Engineer: The target is a transcriptional regulator of the PadR family, possibly just one domain of it: MGNRTDIWQGTLALMVLKTLATMGPQHGYGIARRIEQTSGDALALNYGTLYPALLKLEQEGAIASEWGLSENNRKAKFYKLTRTGHAQLKREAKEWNQTTAILARFLEGESA
The starting binder is a nanobody, and each chain is numbered sequentially: EVQLVESGGGLVQAGGSLRLSCVASGIPINLLLMAWYRQPPGNERDWVATIILFKTSYADSVKGRFTVSRDNAKNTLYLQMNSLEPEDTATYYCWDWLNDIWGQGTLVTVSS

Backbone model:
């Protein structure tokens, strides 16, 4: 039992892709913080949860990284969506919308 | 066409209750992340509540008085507002983060 939030790896990947599409290139802390802010702090992401998702997305070619300087003039790895990553985001968002429609009919009464 | 349509706003006396609805059309109500925001007259849009996967979160000013929920069968997100105060007067919006869709809003006016 690890953390305050249990989300599936695929869902985190989708959140990362959407975040980068919205804000552009960003380091890992910035990505984590944006997801937390967007959720109204309902999610608490640490780098140990986020980093495996970033690594997998990079290995799949959906994001690319390079070293740069952060706002504090410190070395940070910046991630950006590739063309493959944009296509993946569009496809997975569409699939999520379709899957949600099916699940909504099946999951009557499901509380949040 | 993909839309979110809020309803249920109106004039209510302090201490009263209202339930707002946000009906999604053209897409299913999103199970990933949806939120309620409000814009008081002459002010910027403020975060009210978020529902993300299995969790909810609330702004401190509404905690204990407001409850967000969803009804998947009706493709609807709800905001139950109890113990309303004049400071809750605002136009209330629902937001689908993944699809980047805002509703047009529903006005809530709380009189003293």
């Amino acid at each position: 039992m690890g953390n305050r939030t249990d989300i599936w790896q695929g869902t985190l990947a989708l959140m990362v892709l959407k975040t980068l599409a919205t804000m552009g290139p960003q380091h890992g802390y910035g990505i984590a913080r944006r997801i937390e802010q967007t959720s109204g702090d309902a999610l608490a992401l640490n780098y140990g949860t986020l980093y495996p998702a970033l690594l997998k997305l990079e290995q799949e070619g959906a994001i690319a990284s390079e070293w740069g300087l952060s706002e504090n003039n410190r070395k940070a790895k910046f991630y950006k969506l590739t063309r493959t990553g944009h296509a993946q985001l569009k496809r997975e968002a569409k699939e999520w919308n379709q899957t949600t429609a099916i699940l909504a009919r099946f999951l009557e009464g499901e509380s949040a | 066409e993909v839309q979110l349509v809020e309803s249920g706003g109106g004039l209510v006396q302090a201490g009263g209750s209202l339930r707002l609805s946000c009906v999604a059309s053209g897409i299913p109500i999103n199970l990933l992340l949806m939120a309620w925001y409000r814009q008081p007259p002459g002010n910027e849009r403020d975060w009210v509540a978020t529902i993300i996967l299995f969790k909810t979160s609330y702004a401190d000013s509404v905690k204990g008085r407001f409850t967000v929920s969803r009804d998947n069968a009706k493709n609807t997100l709800y905001l139950q507002m109890n113990s309303l105060e004049p400071e809750d007067t605002a136009t209330y919006y629902c937001w689908d983060w993944l699809n980047d869709i805002w509703g047009q809003g529903t006005l809530v006016t709380v009189s003293s």
Structures and effects alike are worked out by computer from modelled interfaces; nothing here is measured. The parent is always the best design so far. On the starting parent, what does L31→F in CDR1 do?

Analyst: The parent's L31 lies against target T100. With phenylalanine there, the variant is less likely to bind, by the model, so the parent stays. No reliable placement emerges for F31, so its contacts are unknown. The ring's extra bulk may fit poorly in this setting.

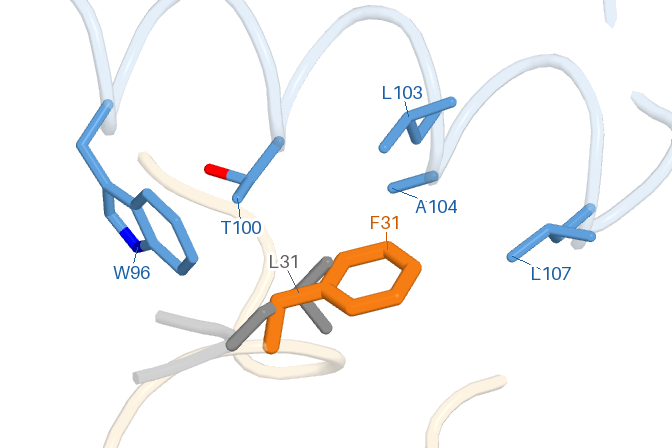
Close-up of L31→F, with the old side chain gray, the new one orange and target residues W96, T100, L103, A104 and L107 blue. Only one of the repeated predictions is pictured each time, with dashes for its possible hydrogen bonds; the text follows the consensus of the predictions, so the two can differ.

Engineer: Next, a triple replacement on the same parent: P28→T in CDR1, with W97→L and N99→D in CDR3.

Analyst: In the parent, P28 touches target T100 and A101, W97 covers target M15, K18 and T38, and N99 hydrogen-bonds to target N97. The combined effect is predicted to be negative, and the parent is kept. None of the three new residues is placed reliably. Trading a large aromatic tryptophan for leucine probably gives up contact surface, but the calculation cannot divide the blame among the three.

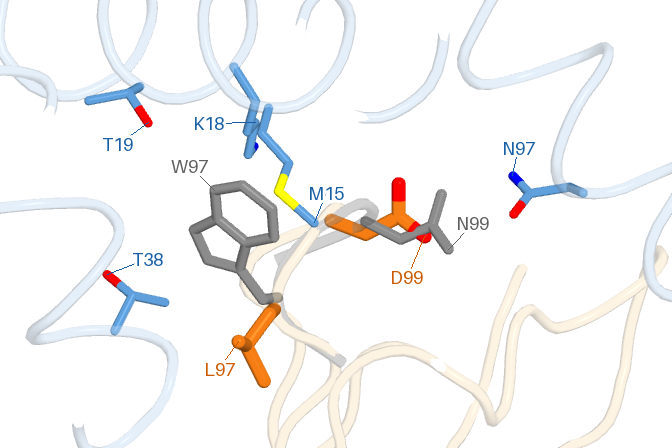
Close-up of W97→L and N99→D, laid onto the earlier design's pose, with target residues M15, K18, T19, T38 and N97.

Engineer: Back to position 31 in CDR1, this time with L31→I.

Analyst: L31 starts from its single contact, target T100. This replacement is favored by the calculation, and the variant becomes the new parent. I31 touches both W96 and T100 of the target. Elsewhere, binder N72 gains target E108, while I52 loses M15 and W95 loses T38. Isoleucine is as greasy as leucine and no larger, so a slightly different shape may simply suit this spot better.

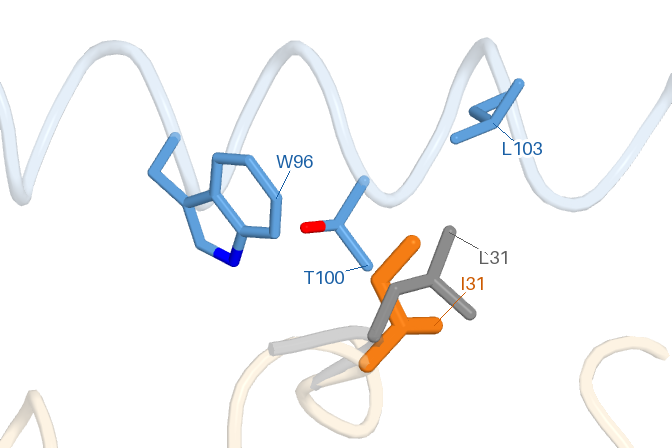
Close-up of L31→I, with target residues W96, T100 and L103.

Engineer: On that new parent, what about P28→T alone?

Analyst: P28 now rests on target N97 and A101. The replacement is expected to reduce affinity by a large margin, so it is dropped. T28 has no dependable position in the model, and the contacts don't explain the size of the loss.

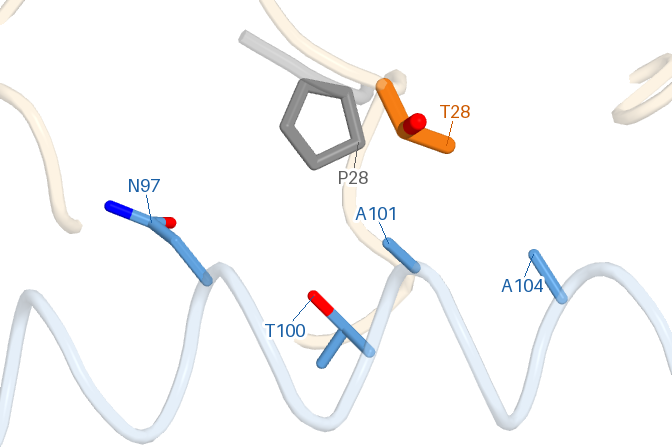
Close-up of P28→T, with target residues N97, T100, A101 and A104.

Engineer: And L98→H in CDR3?

Analyst: L98 nestles among target L14, A93 and W96, and its backbone hydrogen-bonds to target K18. The variant is far less likely to bind, by the model, and the parent is unchanged. H98 cannot be placed with confidence. A likely reason is that histidine is more polar than leucine and so poorly matched to this largely greasy patch.

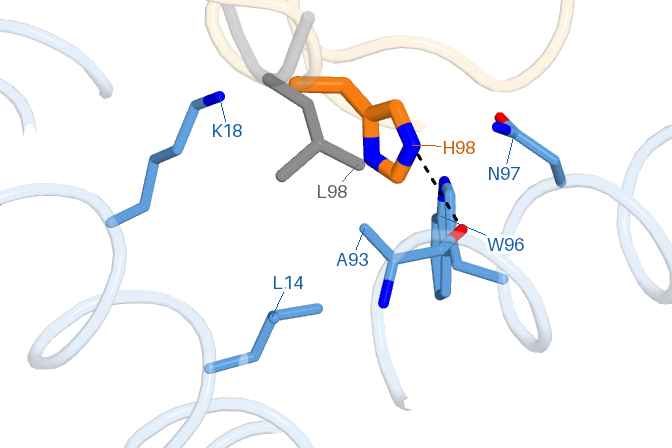
Close-up of L98→H, with target residues L14, K18, A93, W96 and N97.

Engineer: Now two asparagines together, P28→N in CDR1 and S57→N in CDR2.

Analyst: P28 touches target N97 and A101. S57 packs on target G40, and its side chain hydrogen-bonds to that residue's backbone. Together the replacements are strongly disfavored by the calculation, and neither is carried forward. The model gives no trustworthy pose for either asparagine. Swapping proline for a polar side chain may cost greasy contact, but this pair cannot show which change matters.

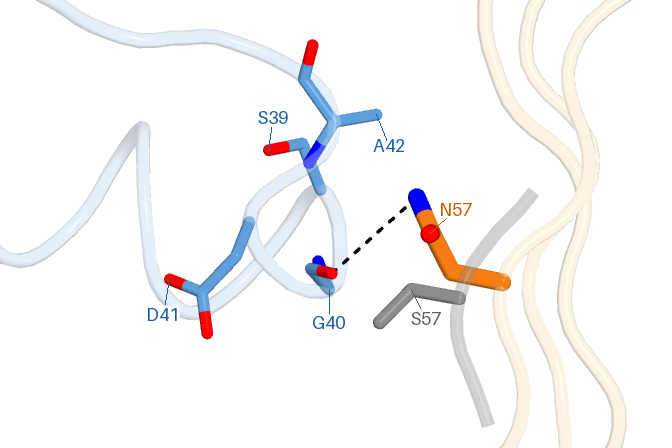
Close-up of S57→N, with target residues S39, G40, D41 and A42.

Engineer: Then S57→I by itself?

Analyst: The serine's hydrogen bond to the backbone of target G40 is again what is at stake. The predicted effect is negative, and heavily so; the parent stays. I57 has no reliable pose. Isoleucine's side chain cannot form hydrogen bonds, which probably accounts for at least part of the drop.

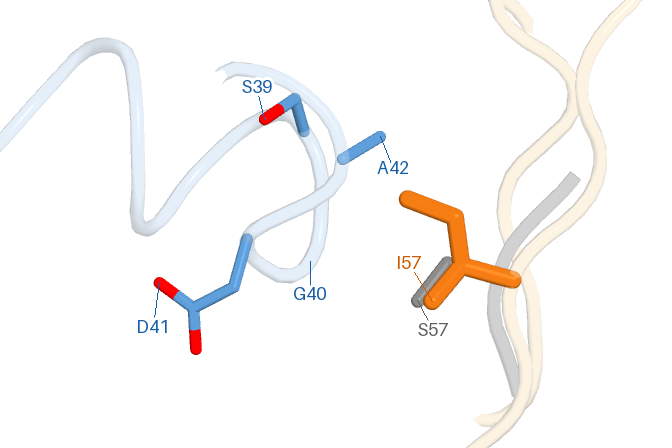
Close-up of S57→I, with target residues S39, G40, D41 and A42.

Engineer: Another triple: P28→T in CDR1, I52→V in CDR2 and D100→T in CDR3.

Analyst: In the parent, P28 meets target N97 and A101, I52 meets S39 and L43, and D100 only grazes K18. This variant is predicted to boost binding and becomes the parent. T28 now touches target T100, A101 and A104 and hydrogen-bonds to the backbone of A101. V52 keeps L43, and the binder's T100 hydrogen-bonds to target K18. L33 also gains S39, and W95 gains T38. The added hydrogen bonds may help. Since P28→T did badly alone, its companions seem to matter, though which one is unresolved.

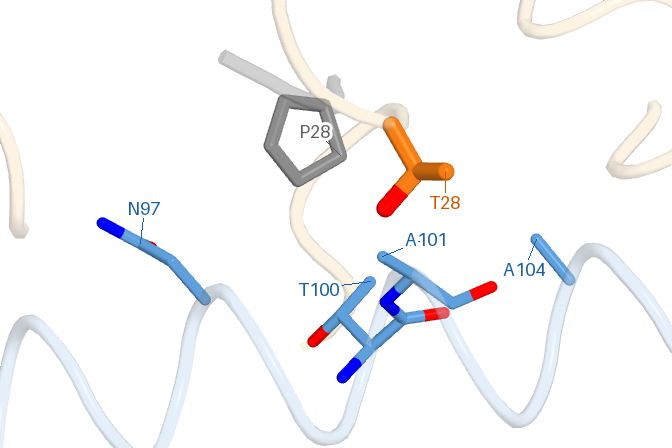
Close-up of P28→T, with target residues N97, T100, A101 and A104.

Engineer: With this parent, I31→F in CDR1?

Analyst: I31 sits on target W96 and T100. Phenylalanine is predicted to diminish binding severely, and I31 is retained. The new ring has no settled place in the model, and its larger size again looks like a plausible problem in this context.

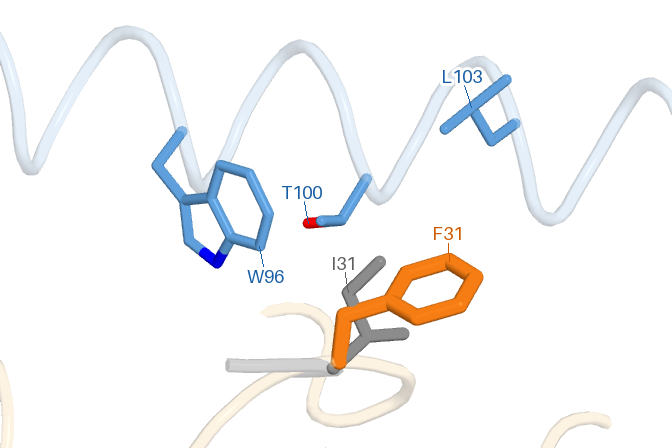
Close-up of I31→F, with target residues W96, T100 and L103.

Engineer: What if I31→G in CDR1 is paired with L98→Y in CDR3?

Analyst: I31 supplies contacts to target W96 and T100; L98 supplies those to L14, A93 and W96, plus its backbone hydrogen bond to K18. The pair is much less likely to bind, by the model, and is discarded. Neither new residue is confidently posed. Glycine removes a greasy side chain while tyrosine adds bulk and a polar group, so either could hurt, and the two are not separated.

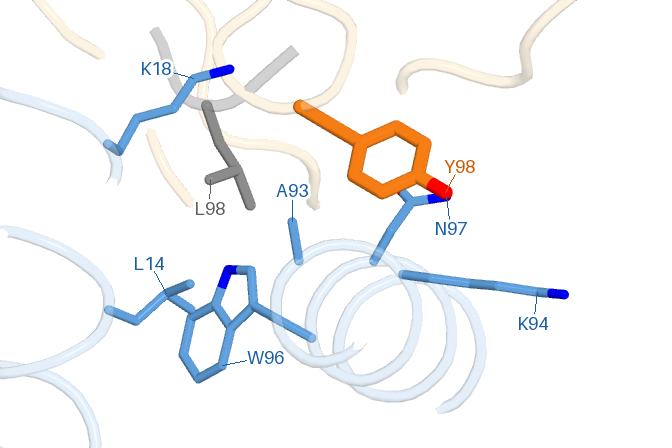
Close-up of L98→Y, with target residues L14, K18, A93, K94, W96 and N97.

Engineer: Consider L33→Q, also in CDR1.

Analyst: L33 lies against target T38 and S39. The calculation strongly disfavors glutamine here, leaving the parent as it was. Q33 has no credible placement. Burying its polar amide where leucine sat is probably costly.

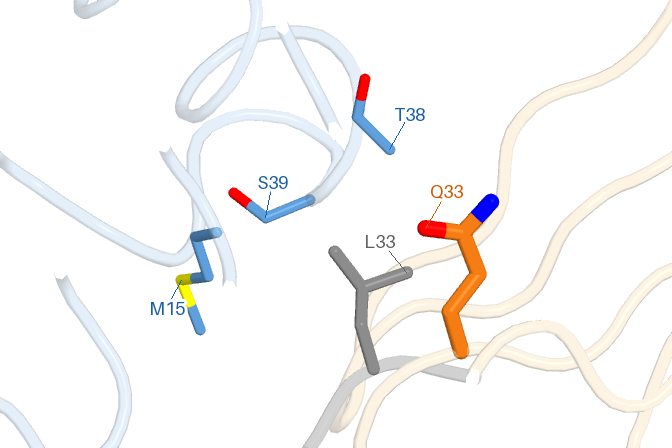
Close-up of L33→Q, with target residues M15, T38 and S39.

Engineer: And S57→N in CDR2, without any partner this time?

Analyst: S57 hydrogen-bonds to the backbone of target G40 and touches G40 and A42. The predicted effect is essentially neutral, so the parent is not replaced. N57 keeps the hydrogen bond and the A42 contact but no longer packs on G40. Asparagine is also polar and can hydrogen-bond, which likely explains why little changes.

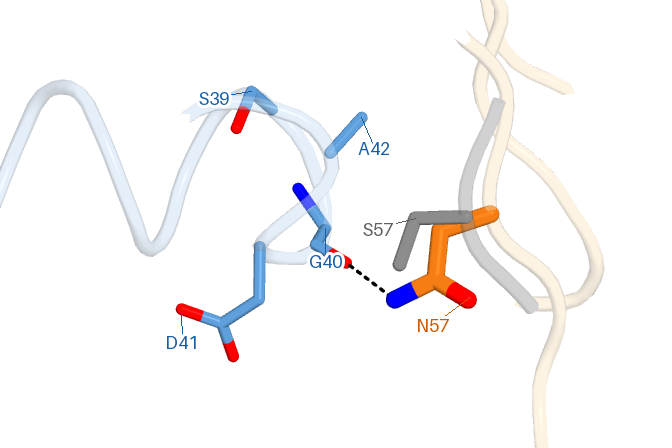
Close-up of S57→N as a single replacement, with target residues S39, G40, D41 and A42.

Engineer: How about V52→Y in CDR2?

Analyst: V52 is a small greasy contact with target L43. Tyrosine is expected to reduce affinity greatly, and valine stays. Y52 finds no dependable pose; it is probably too large for the space valine fills.

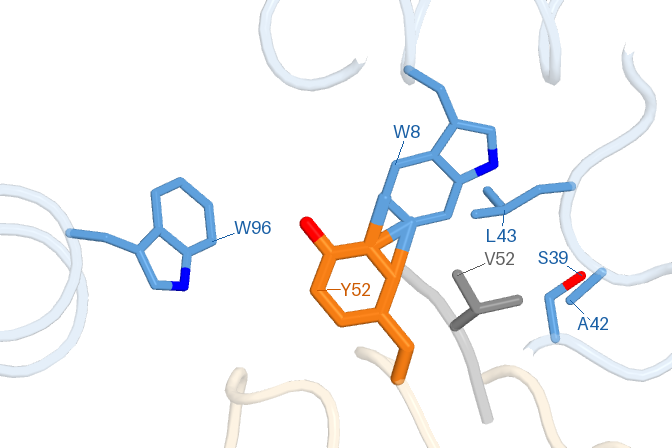
Close-up of V52→Y, with target residues W8, S39, A42, L43 and W96.

Engineer: Its neighbor, I51→Y?

Analyst: I51 makes no lasting contact with the target. The variant is nonetheless more likely to bind, by the model, and is the new parent. Y51 makes no lasting target contact either, so the contacts don't explain the gain.

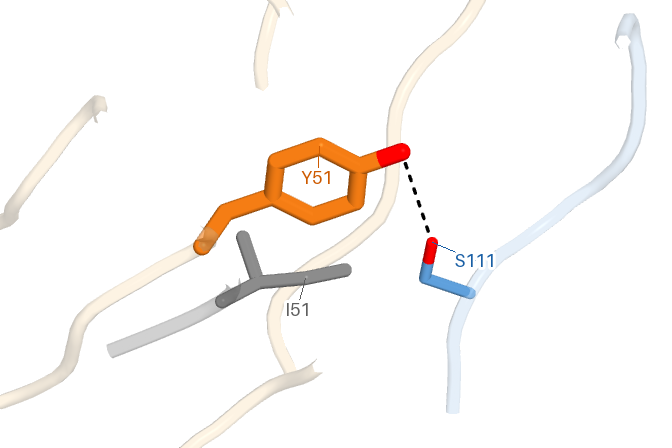
Close-up of I51→Y, with target residue S111.

Engineer: On that parent, I31→F in CDR1 together with S57→T in CDR2.

Analyst: I31 touches target W96, T100 and L103, while S57 holds the backbone of G40 and packs on G40 and A42. The pair is predicted to diminish binding sharply and goes no further. T57 keeps the serine's contacts and adds a hydrogen bond to the backbone of S39, but F31 has no steady target contact. T28 loses target T100, N30 its hydrogen bond to W96, and F54 its contact with L107. The bulky ring may be disturbing CDR1, though the pair does not prove it.

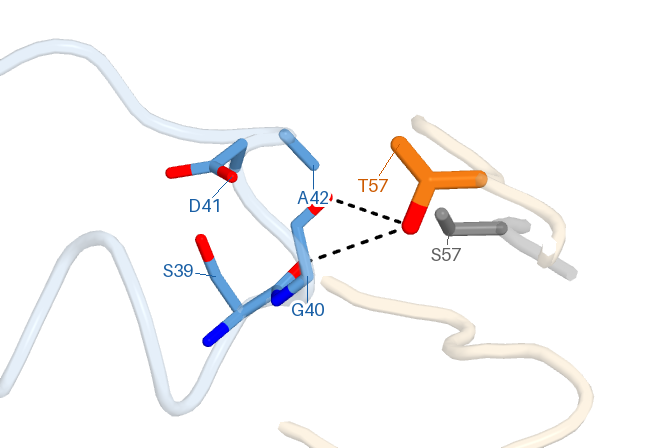
Close-up of S57→T, with target residues S39, G40, D41 and A42.

Engineer: Then I31→F with a different companion, I29→L, both in CDR1.

Analyst: I31 has the same three target contacts, W96, T100 and L103, and I29 only brushes T100. This combination is favored by the calculation and becomes the parent. F31 now reaches target T100, L103, A104 and L107, while L29 still only brushes T100. L53 gains M15, and S57 gains a hydrogen bond to the backbone of S39; I27 loses N97, and S57 loses A42. The aromatic ring offers more greasy surface, and L29 may help CDR1 accommodate it, but L29 was not tried without F31.

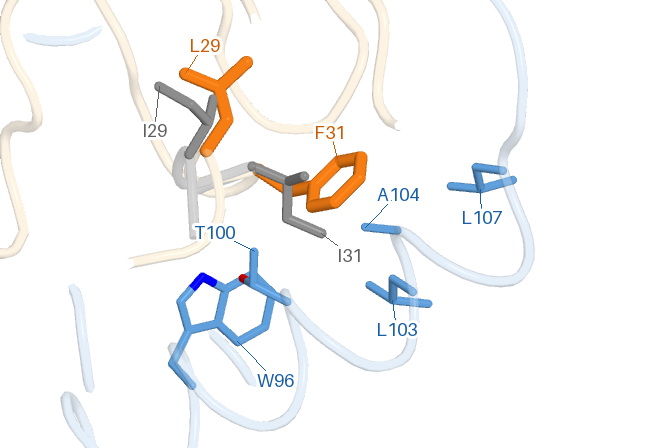
Close-up of I31→F and I29→L, with target residues W96, T100, L103, A104 and L107.

Engineer: Does V52→L change anything in CDR2?

Analyst: V52 touches target S39 and L43. The replacement is predicted to weaken binding, so valine remains. L52 keeps only L43, while L32 loses L14, L53 loses M15 and S57 loses its packing on G40. Leucine's slightly larger side chain may crowd its surroundings.

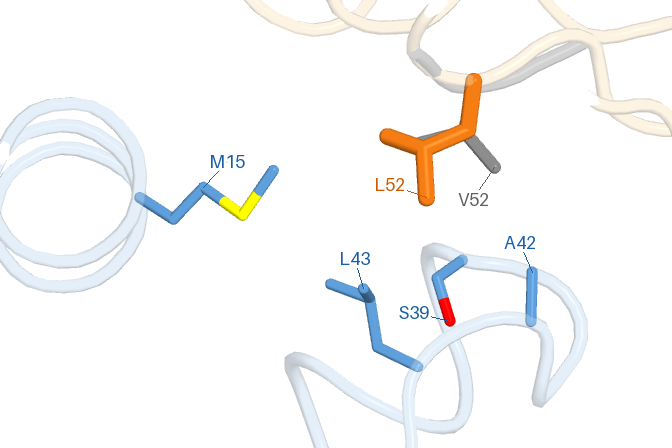
Close-up of V52→L, with target residues M15, S39, A42 and L43.

Engineer: And L29→I in CDR1 with Y51→Q in CDR2?

Analyst: L29 only brushes target T100, and Y51 has no steady target contact. The predicted effect is strongly negative, and the parent stands. Neither new residue is placed reliably, and the contacts give no reason. The result fits with F31 needing L29, but Y51→Q could be equally responsible.

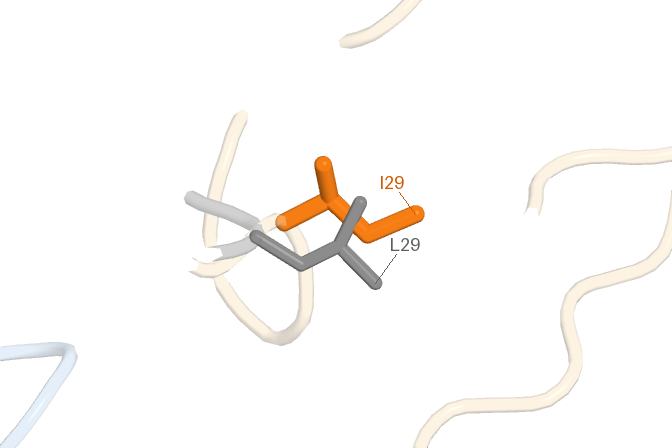
Close-up of L29→I, with no target residue close enough to be drawn.

Engineer: Which design stands at the end?

Analyst: The parent from I29→L with I31→F. Relative to the start it carries P28→T, I29→L, L31→F, I51→Y, I52→V and D100→T, and it is predicted to bind far better. Its sequence is: EVQLVESGGGLVQAGGSLRLSCVASGITLNFLLMAWYRQPPGNERDWVATYVLFKTSYADSVKGRFTVSRDNAKNTLYLQMNSLEPEDTATYYCWDWLNTIWGQGTLVTVSS

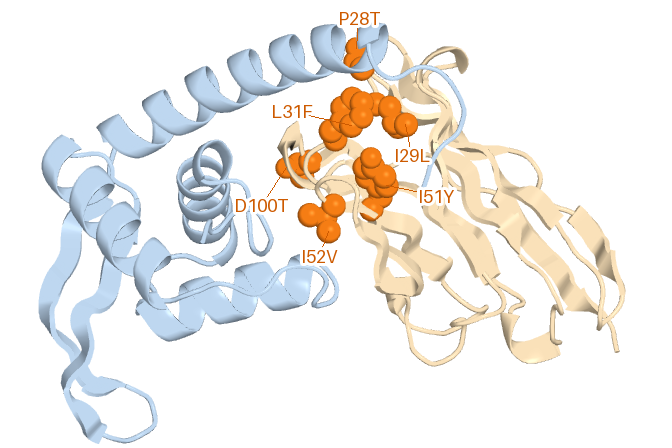
The whole final complex, target pale blue and binder pale orange, with the side chains that differ from the start as orange spheres.

Engineer: So what does this target want from a binder?

Analyst: The predictions favor a greasy core with hydrogen bonds around it. In CDR3, leucine at 98 fits target L14, A93 and W96; histidine is strongly disfavored, and tyrosine failed only alongside another change. W97 covers target M15, K18 and T38, and its replacement was tested only in a losing trio. In CDR1, position 33 favors leucine over polar glutamine.

Position 31 wants a greasy side chain, but the choice depends on its surroundings: isoleucine beats leucine early on, and phenylalanine is favored only with L29. Threonine at 28 likewise does well only in company.

In CDR2, position 52 favors compact valine over leucine and, especially, tyrosine. Position 57 wants a small polar side chain that can hydrogen-bond to the backbone of target G40: serine and asparagine look equivalent in one setting, while isoleucine is best avoided. Threonine keeps that bond, but was tried only in a losing pair. Tyrosine at 51 helps for reasons the contacts don't show. Around the edge, N30, N99 and the binder's T100 add hydrogen bonds to target W96, N97 and K18. The broad lesson is to keep the center greasy, avoid oversized or polar replacements there, and test neighboring changes together.